Client: What is the target, and where does the binder sit?

Consultant: It is PorD, a subunit of pyruvate synthase, or possibly one domain of it. The site spans two short helices, neighbouring loops and the N-terminal stretch. All structures and outcomes here come from structure prediction, with no experimental check.

Client: The target sequence is: MAFNGGVVSEPGSTRRNKTGSWRTFKPILDKEKCNDCDNCIMFCPEGVINKEHDINYDFCKGCGICAEECPVEAIKMIRE

The starting binder, an 89-residue minibinder, is: GPEEEEELFRLVRRRAELIFRSFRRLARKRGLRIRSARVRVFFPSGRVRTFTLSSDERFLLSHFDPSFKIRFHFHFENGTLVLHAHFVQ

Structure prediction before any mutation:
């Protein structure tokens, strides 16, 4: 079972590759809506969201956790 | 030292619990089930510790210092969430 951007995808992913290349959806964070609660930073497994709420898309896997845990819905998952 | 590593282990466990809960919620919305998480912790000493979180456990959320020195990498193996935790600077 593979999980990607709220959709679980089938095998074909490798554990050793640069993870951004596997992404179908990417998170877009609206800093005007953000209330600085940092849930997205705390919950991001790959640690790709910094304290300024910038997202390092080189390593984001598009799992969708940041959007799910944002209390003000400042993060949207958009198809690449 | 051993006391320092135990403190680091507790920090990793708490963060892993939050991540596991969030993945389970997302999976449930898609009609899918994540049964467990296997977590492997790579300490700066070179020591490795492993623990498992299961879907039957209740997790107490606590406030977490966002001064993150822990980075995870995740993947899935047969319905199990696998997390590898490394310490950074």
């Amino acid at each position: 079972m593979a999980f990607n951007g709220g959709v679980v995808s089938e095998p074909g992913s490798t554990r050793r590759n640069k993870t951004g290349s596997w992404r179908t959806f990417k998170p877009i964070l609206d800093k005007e809506k953000c209330n600085d609660c940092d849930n997205c930073i705390m919950f991001c497994p790959e640690g790709v969201i910094n304290k300024e709420h910038d997202i390092n898309y080189d390593f984001c896997k598009g799992c969708g956790i940041c959007a799910e845990e944002c209390p003000v819905e400042a993060i949207k998952m958009i198809r690449e | 030292g051993p006391e320092e590593e135990e403190e680091l282990f507790r920090l990793v466990r708490r963060r892993a619990e939050l991540i596991f809960r969030s993945f389970r919620r997302l999976a449930r919305k898609r009609g899918l089930r994540i049964r467990s998480a296997r977590v492997r912790v790579f300490f700066p000493s070179g020591r490795v510790r492993t623990f498992t979180l299961s879907s039957d456990e209740r997790f107490l959320l606590s406030h977490f210092d966002p001064s993150f020195k822990i980075r995870f990498h995740f993947h899935f193996e047969n319905g199990t969430l696998v997390l590898h935790a490394h310490f950074v600077q």

Where does Phe72 to Leu with Phe74 to Tyr stand against that start?

Consultant: Ahead in predicted binding, so it becomes the baseline. On the binder's third strand, Leu72 loses a backbone hydrogen bond to target Pro45 but packs against Pro45 and Glu46. Tyr74 keeps backbone bonds to target Glu46 and Lys61. The pose shifts, and neither edit can take sole credit.

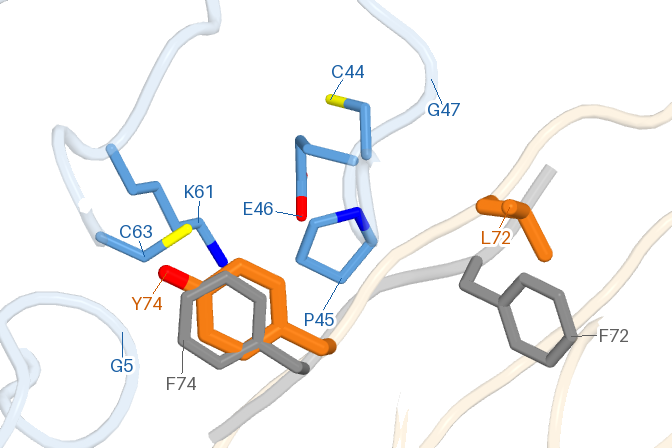
Phe72 to Leu and Phe74 to Tyr near target Pro45, Glu46 and Lys61, with old side chains gray, new ones orange and target residues blue. Only one of the repeated predictions is pictured each time, with dashes for its possible hydrogen bonds; only those that persist from model to model count as bonds in the text.

Client: Is binding preserved with Ile19 to Thr, Phe23 to Ile and Arg25 to Lys?

Consultant: No, predicted binding drops sharply, with no reliable pose. In the baseline's first helix, Ile19 covers target Phe43 and Pro45, Phe23 nestles among Phe3, Pro45, Cys63 and Ile65, and Arg25 pairs with Glu69. Smaller side chains may leave that surface underfilled.

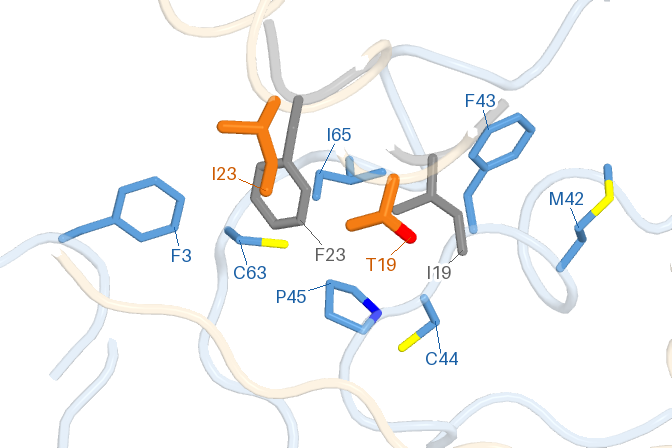
Ile19 to Thr and Phe23 to Ile near target Phe3, Phe43, Pro45 and Ile65.

Client: Do Arg15 to Val, Leu26 to Ile and Leu83 to Tyr impair binding?

Consultant: Yes, severely, and the prediction settles on no pose. Valine cannot make helix residue Arg15's hydrogen bonds to the target backbone at Ile41 and Met42. Isoleucine may disturb Leu26's fit against target Phe3, Gly64, Ile65 and Glu68. Strand residue Leu83 only grazes the target.

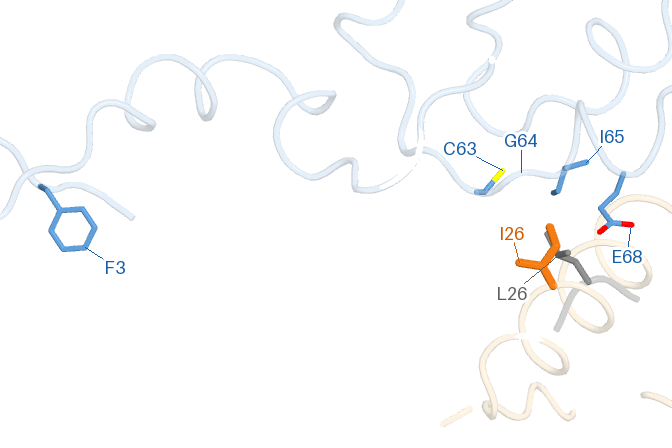
Leu26 to Ile near target Phe3, Gly64, Ile65 and Glu68.

Client: Does Ser22 to Arg make a weaker binder?

Consultant: Much weaker, as modelled. Ser22, in the helix, touches target Phe43 and Ile65 and hydrogen-bonds to Glu69. Arginine makes a salt bridge to Glu69 but loses Phe43, and neighbouring helix contacts slip. It is probably too bulky here.

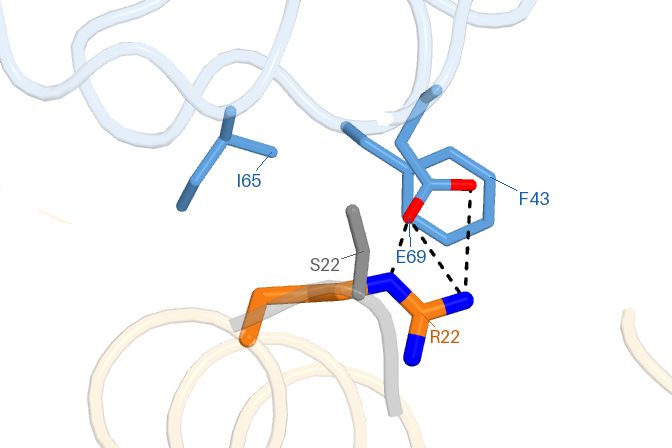
Ser22 to Arg near target Phe43, Ile65 and Glu69.

Client: Is binding better with Ala27 to Gln and Phe64 to Asn?

Consultant: No, it is predicted to be far worse. Gln27 gives up alanine's contact with target Phe3, and the binder's Leu26 and Arg30 lose that ring too. Loop residue Asn64 still touches target Met42, though a polar amide probably suits it less than phenylalanine.

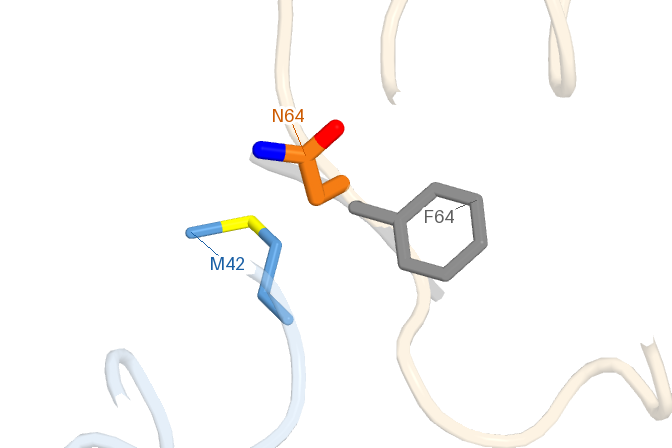
Phe64 to Asn beside target Met42.

Client: Where does Arg25 to Gln with Ala27 to Pro and Arg30 to Trp stand?

Consultant: Far behind in the predictions, without a dependable pose. Glutamine cannot keep the salt bridge to target Glu69, proline may kink the helix beside target Phe3, and tryptophan is unlikely to reproduce Arg30's bond to the target's Cys63 backbone.

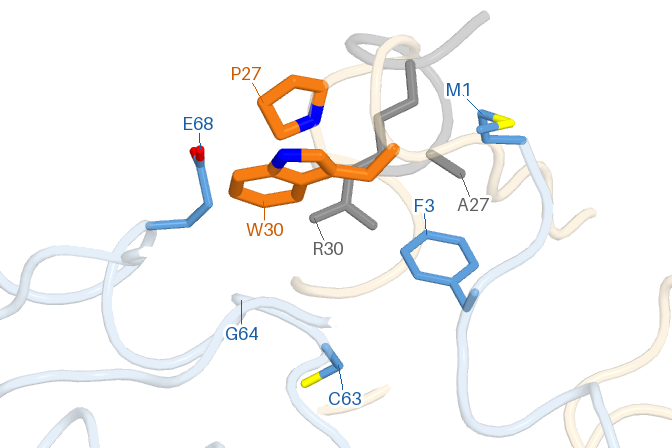
Arg30 to Trp and Ala27 to Pro, laid onto the earlier pose, near target Phe3 and Cys63.

Client: Is binding preserved with Tyr74 to Leu?

Consultant: No, it is computed to fall steeply. The pose shifts, and Leu74 touches only target Phe3, losing Pro45 and the backbone bonds to Glu46 and Lys61. An aromatic ring seems to hold this strand in place.

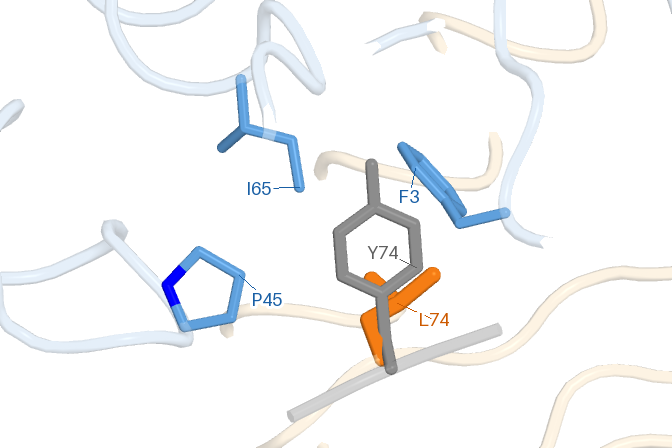
Tyr74 to Leu, with the old binder laid onto the new pose, near target Phe3, Pro45 and Ile65.

Client: Does Leu18 to Trp impair binding?

Consultant: Yes, predicted binding is reduced. Leucine lies against target Met42 and Phe43, while tryptophan keeps only Phe43 and the pose moves. The larger ring may fit this helix position poorly.

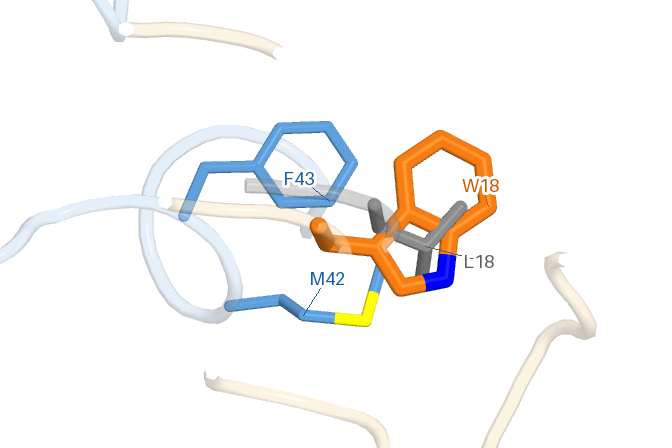
Leu18 to Trp beside target Met42 and Phe43.

Client: Do Arg30 to Gln and His73 to Phe weaken the binder?

Consultant: Yes, it is predicted to be weaker, in a shifted pose. Gln30 loses the bond to target Cys63 and only brushes Phe3. Phe73, on the strand, cannot make histidine's hydrogen bond to target Glu46. Either loss could matter.

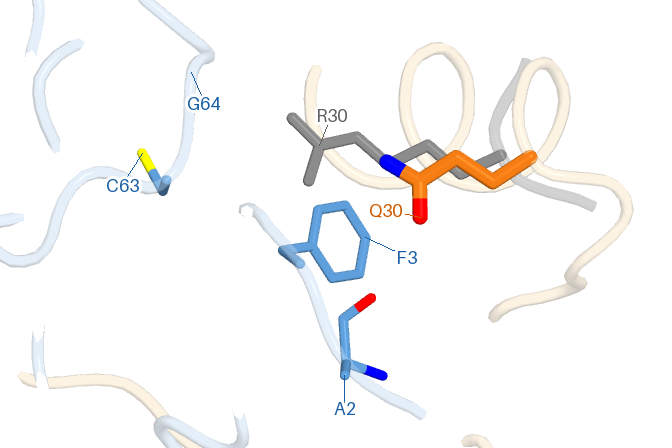
Arg30 to Gln near target Phe3 and Cys63.

Client: Is binding better with Ala27 to Val, Arg30 to Tyr and Leu32 to Tyr?

Consultant: No, much worse, as computed. All three new side chains touch target Phe3, with loop residue 32 leaving Met1. But the pose moves, and binder positions 30 and 15 lose their bonds to target Cys63, Ile41 and Met42. The added bulk may displace the helix.

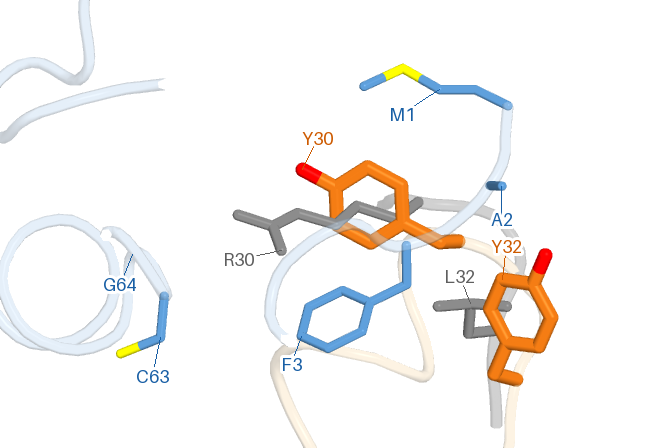
Arg30 to Tyr and Leu32 to Tyr near target Met1, Ala2, Phe3 and Cys63.

Client: Where does Phe23 to Val with Phe64 to Met stand?

Consultant: Far behind in predicted binding, with no trustworthy pose. Valine is probably too small to span target Phe3, Pro45, Cys63 and Ile65, though replacing Phe64 against target Met42 may contribute.

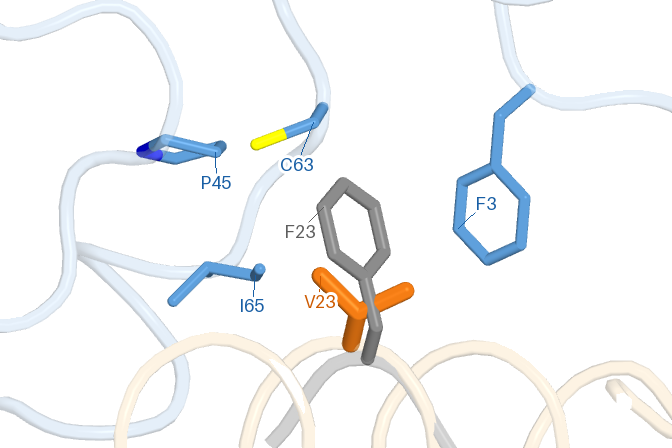
Phe23 to Val, laid onto the earlier pose, near target Phe3, Pro45, Cys63 and Ile65.

Client: Is binding preserved with Leu18 to Val?

Consultant: No, the predicted loss is large. Like tryptophan, valine keeps target Phe43, loses Met42 and shifts the pose. Being hydrophobic is apparently not enough, and shape matters too.

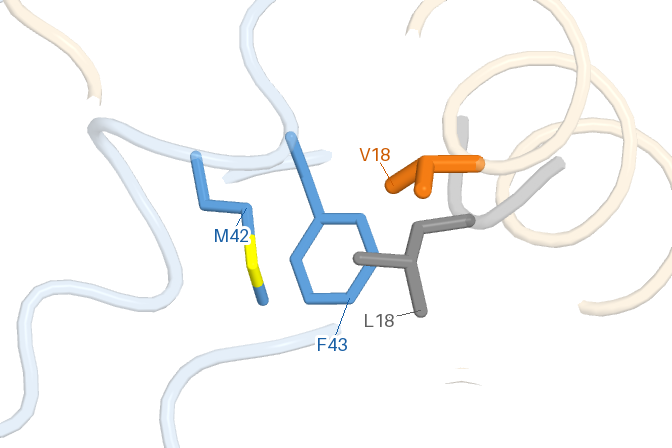
Leu18 to Val beside target Met42 and Phe43.

Client: Do Ser22 to His, Leu26 to Val and His73 to Lys impair binding?

Consultant: Yes, heavily, and no convincing pose is predicted. Histidine may crowd the space by target Phe43 and Glu69, valine has less reach toward Phe3 and Ile65, and lysine replaces a hydrogen-bond partner of Glu46. Their effects cannot be separated.

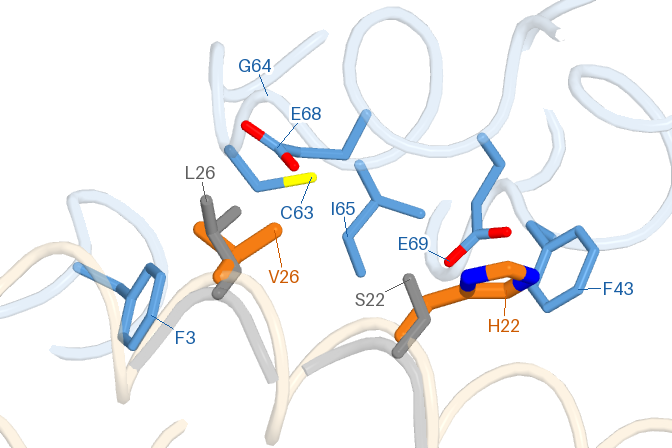
Ser22 to His and Leu26 to Val, laid onto the earlier pose, near target Phe3, Phe43, Ile65 and Glu69.

Client: Does Leu18 to Glu make a weaker binder?

Consultant: Far weaker in the prediction, which finds no reliable pose. A charge probably sits badly against the greasy target Met42 and Phe43.

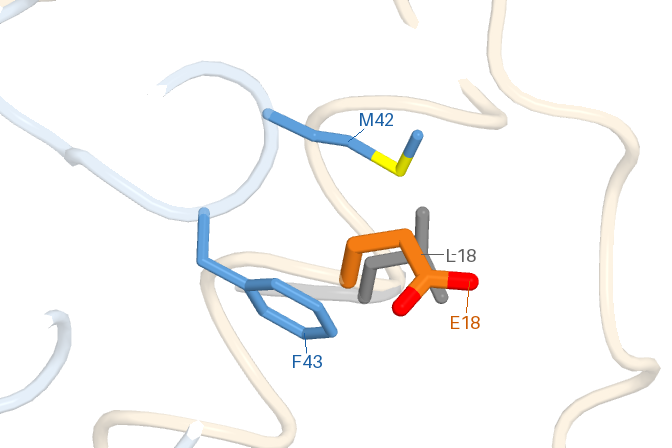
Leu18 to Glu, laid onto the earlier pose, beside target Met42 and Phe43.

Client: Is binding better with His75 to Ser?

Consultant: No, it is expected to be far worse. Strand residue His75 has no lasting target contact, and serine merely grazes target Val8. The binder's Arg30 loses its bond to target Cys63, but the contacts hardly explain so large a drop.

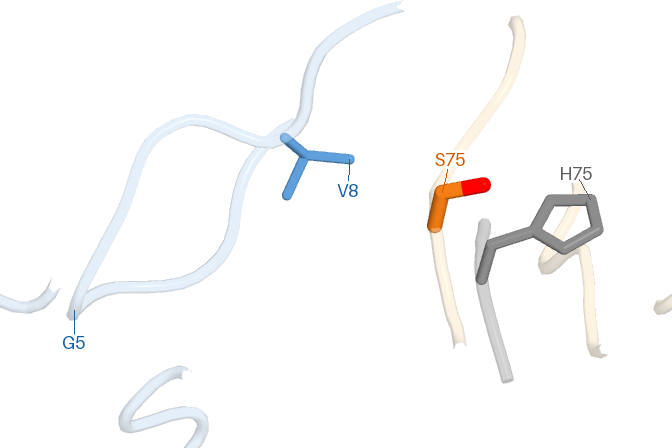
His75 to Ser near target Gly5 and Val8.

Client: Where does Ile19 to Gln stand?

Consultant: Ahead in predicted binding, and it becomes the baseline. Isoleucine only packs against target Phe43 and Pro45. Glutamine keeps Pro45 and hydrogen-bonds to the Phe43 backbone, likely satisfying a polar group amid hydrophobic side chains. The binder's Leu72 also gains a backbone bond to target Pro45, though its Leu18 loses Met42.

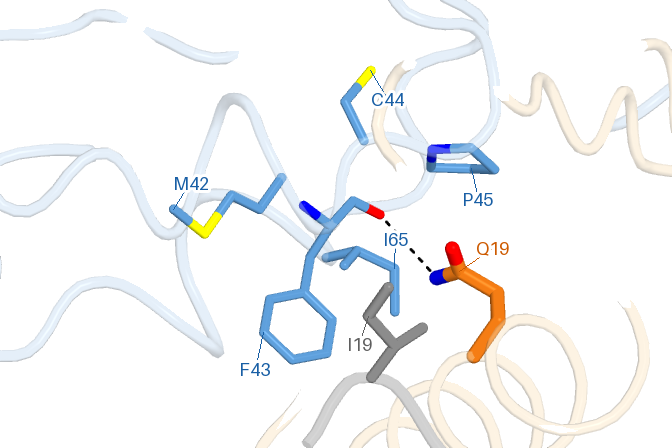
Ile19 to Gln near target Phe43 and Pro45.

Client: Is binding preserved with Tyr74 to Phe?

Consultant: Yes, essentially preserved as modelled, and the baseline stays. Both rings touch target Pro45, Glu46, Lys61 and Cys63, with the same backbone bonds, so the hydroxyl appears dispensable.

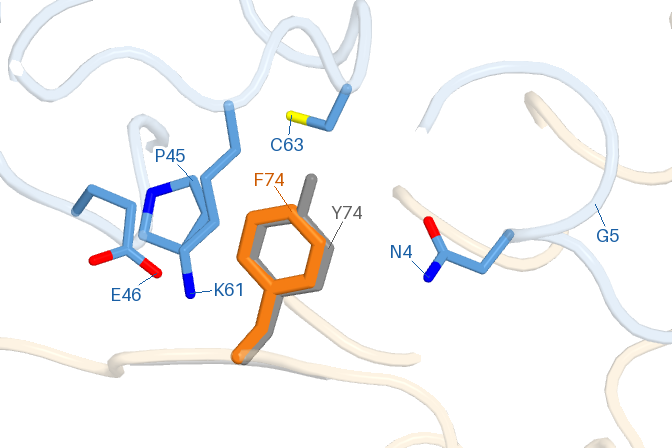
Tyr74 to Phe near target Pro45, Glu46, Lys61 and Cys63.

Client: Do Leu32 to Glu, Asp56 to Ser and Tyr74 to Phe impair binding?

Consultant: No, predicted binding is about level, so the baseline again stays. Glu32 keeps target Phe3 but loses Ala2, loop position 56 stays clear of the target, and Phe74 keeps tyrosine's contacts.

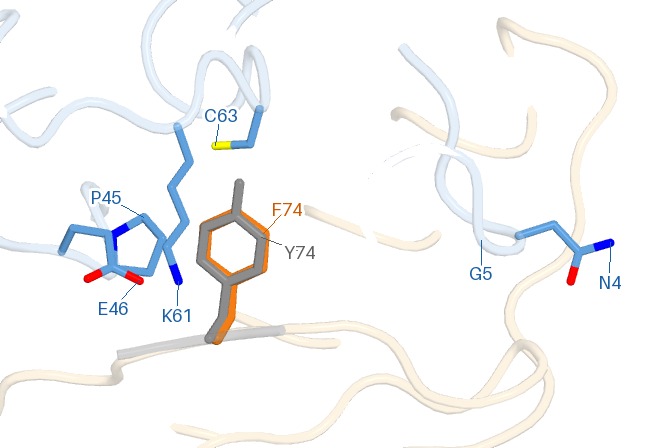
Tyr74 to Phe near target Pro45, Glu46, Lys61 and Cys63.

Client: Do Leu32 to Glu, Tyr74 to Phe and His86 to Glu weaken the binder?

Consultant: No, it is predicted to be stronger, and these edits are kept. Glu32 now touches target Ala2 and hydrogen-bonds to the Phe3 backbone, which leucine's side chain cannot do. Phe74's contacts are unchanged. Strand position 86 loses a faint contact with the target's Arg15. The new bond may help, but the previous design also has Glu32, so no single edit earns the credit.

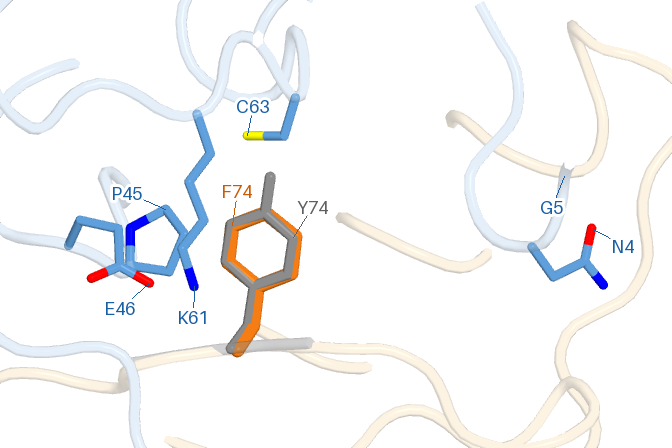
Tyr74 to Phe near target Pro45, Glu46, Lys61 and Cys63.

Client: Which design is best overall?

Consultant: That last one, with a confidently modelled interface and predicted binding far above the start. It carries Ile19 to Gln, Leu32 to Glu, Phe72 to Leu and His86 to Glu, with position 74 back to phenylalanine.

Its sequence is: GPEEEEELFRLVRRRAELQFRSFRRLARKRGERIRSARVRVFFPSGRVRTFTLSSDERFLLSHFDPSFKIRLHFHFENGTLVLHAEFVQ

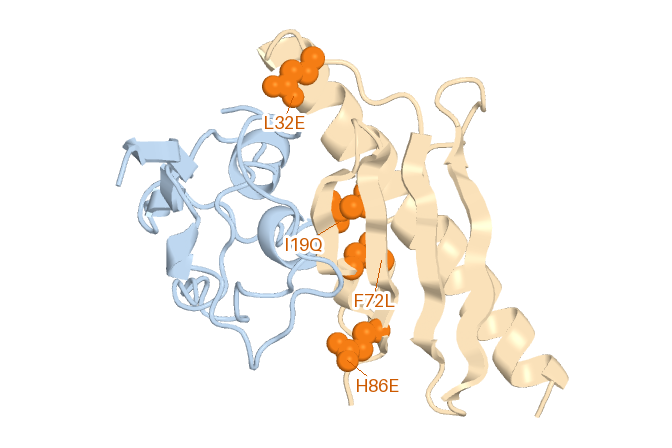
The final complex, with the target pale blue, the binder pale orange and side chains that differ from the start as orange spheres.

Client: What does this target want from a binder?

Consultant: The predictions favor a helix and a strand covering target Phe3, Pro45, Cys63 and Ile65. On the binder, they favor an aromatic ring at 74, leucine at 18, small serine at 22, histidine at 75, and glutamine at 19 to reach the target backbone.

The better designs also keep Phe23, Leu26 and Ala27 for packing, Arg15 and Arg30 for backbone bonds, and Arg25 and His73 for the target's glutamates, although those positions change only in combination. The predictions disfavor bulk at 22, a larger, smaller or acidic replacement at 18, and leucine in place of the ring at 74.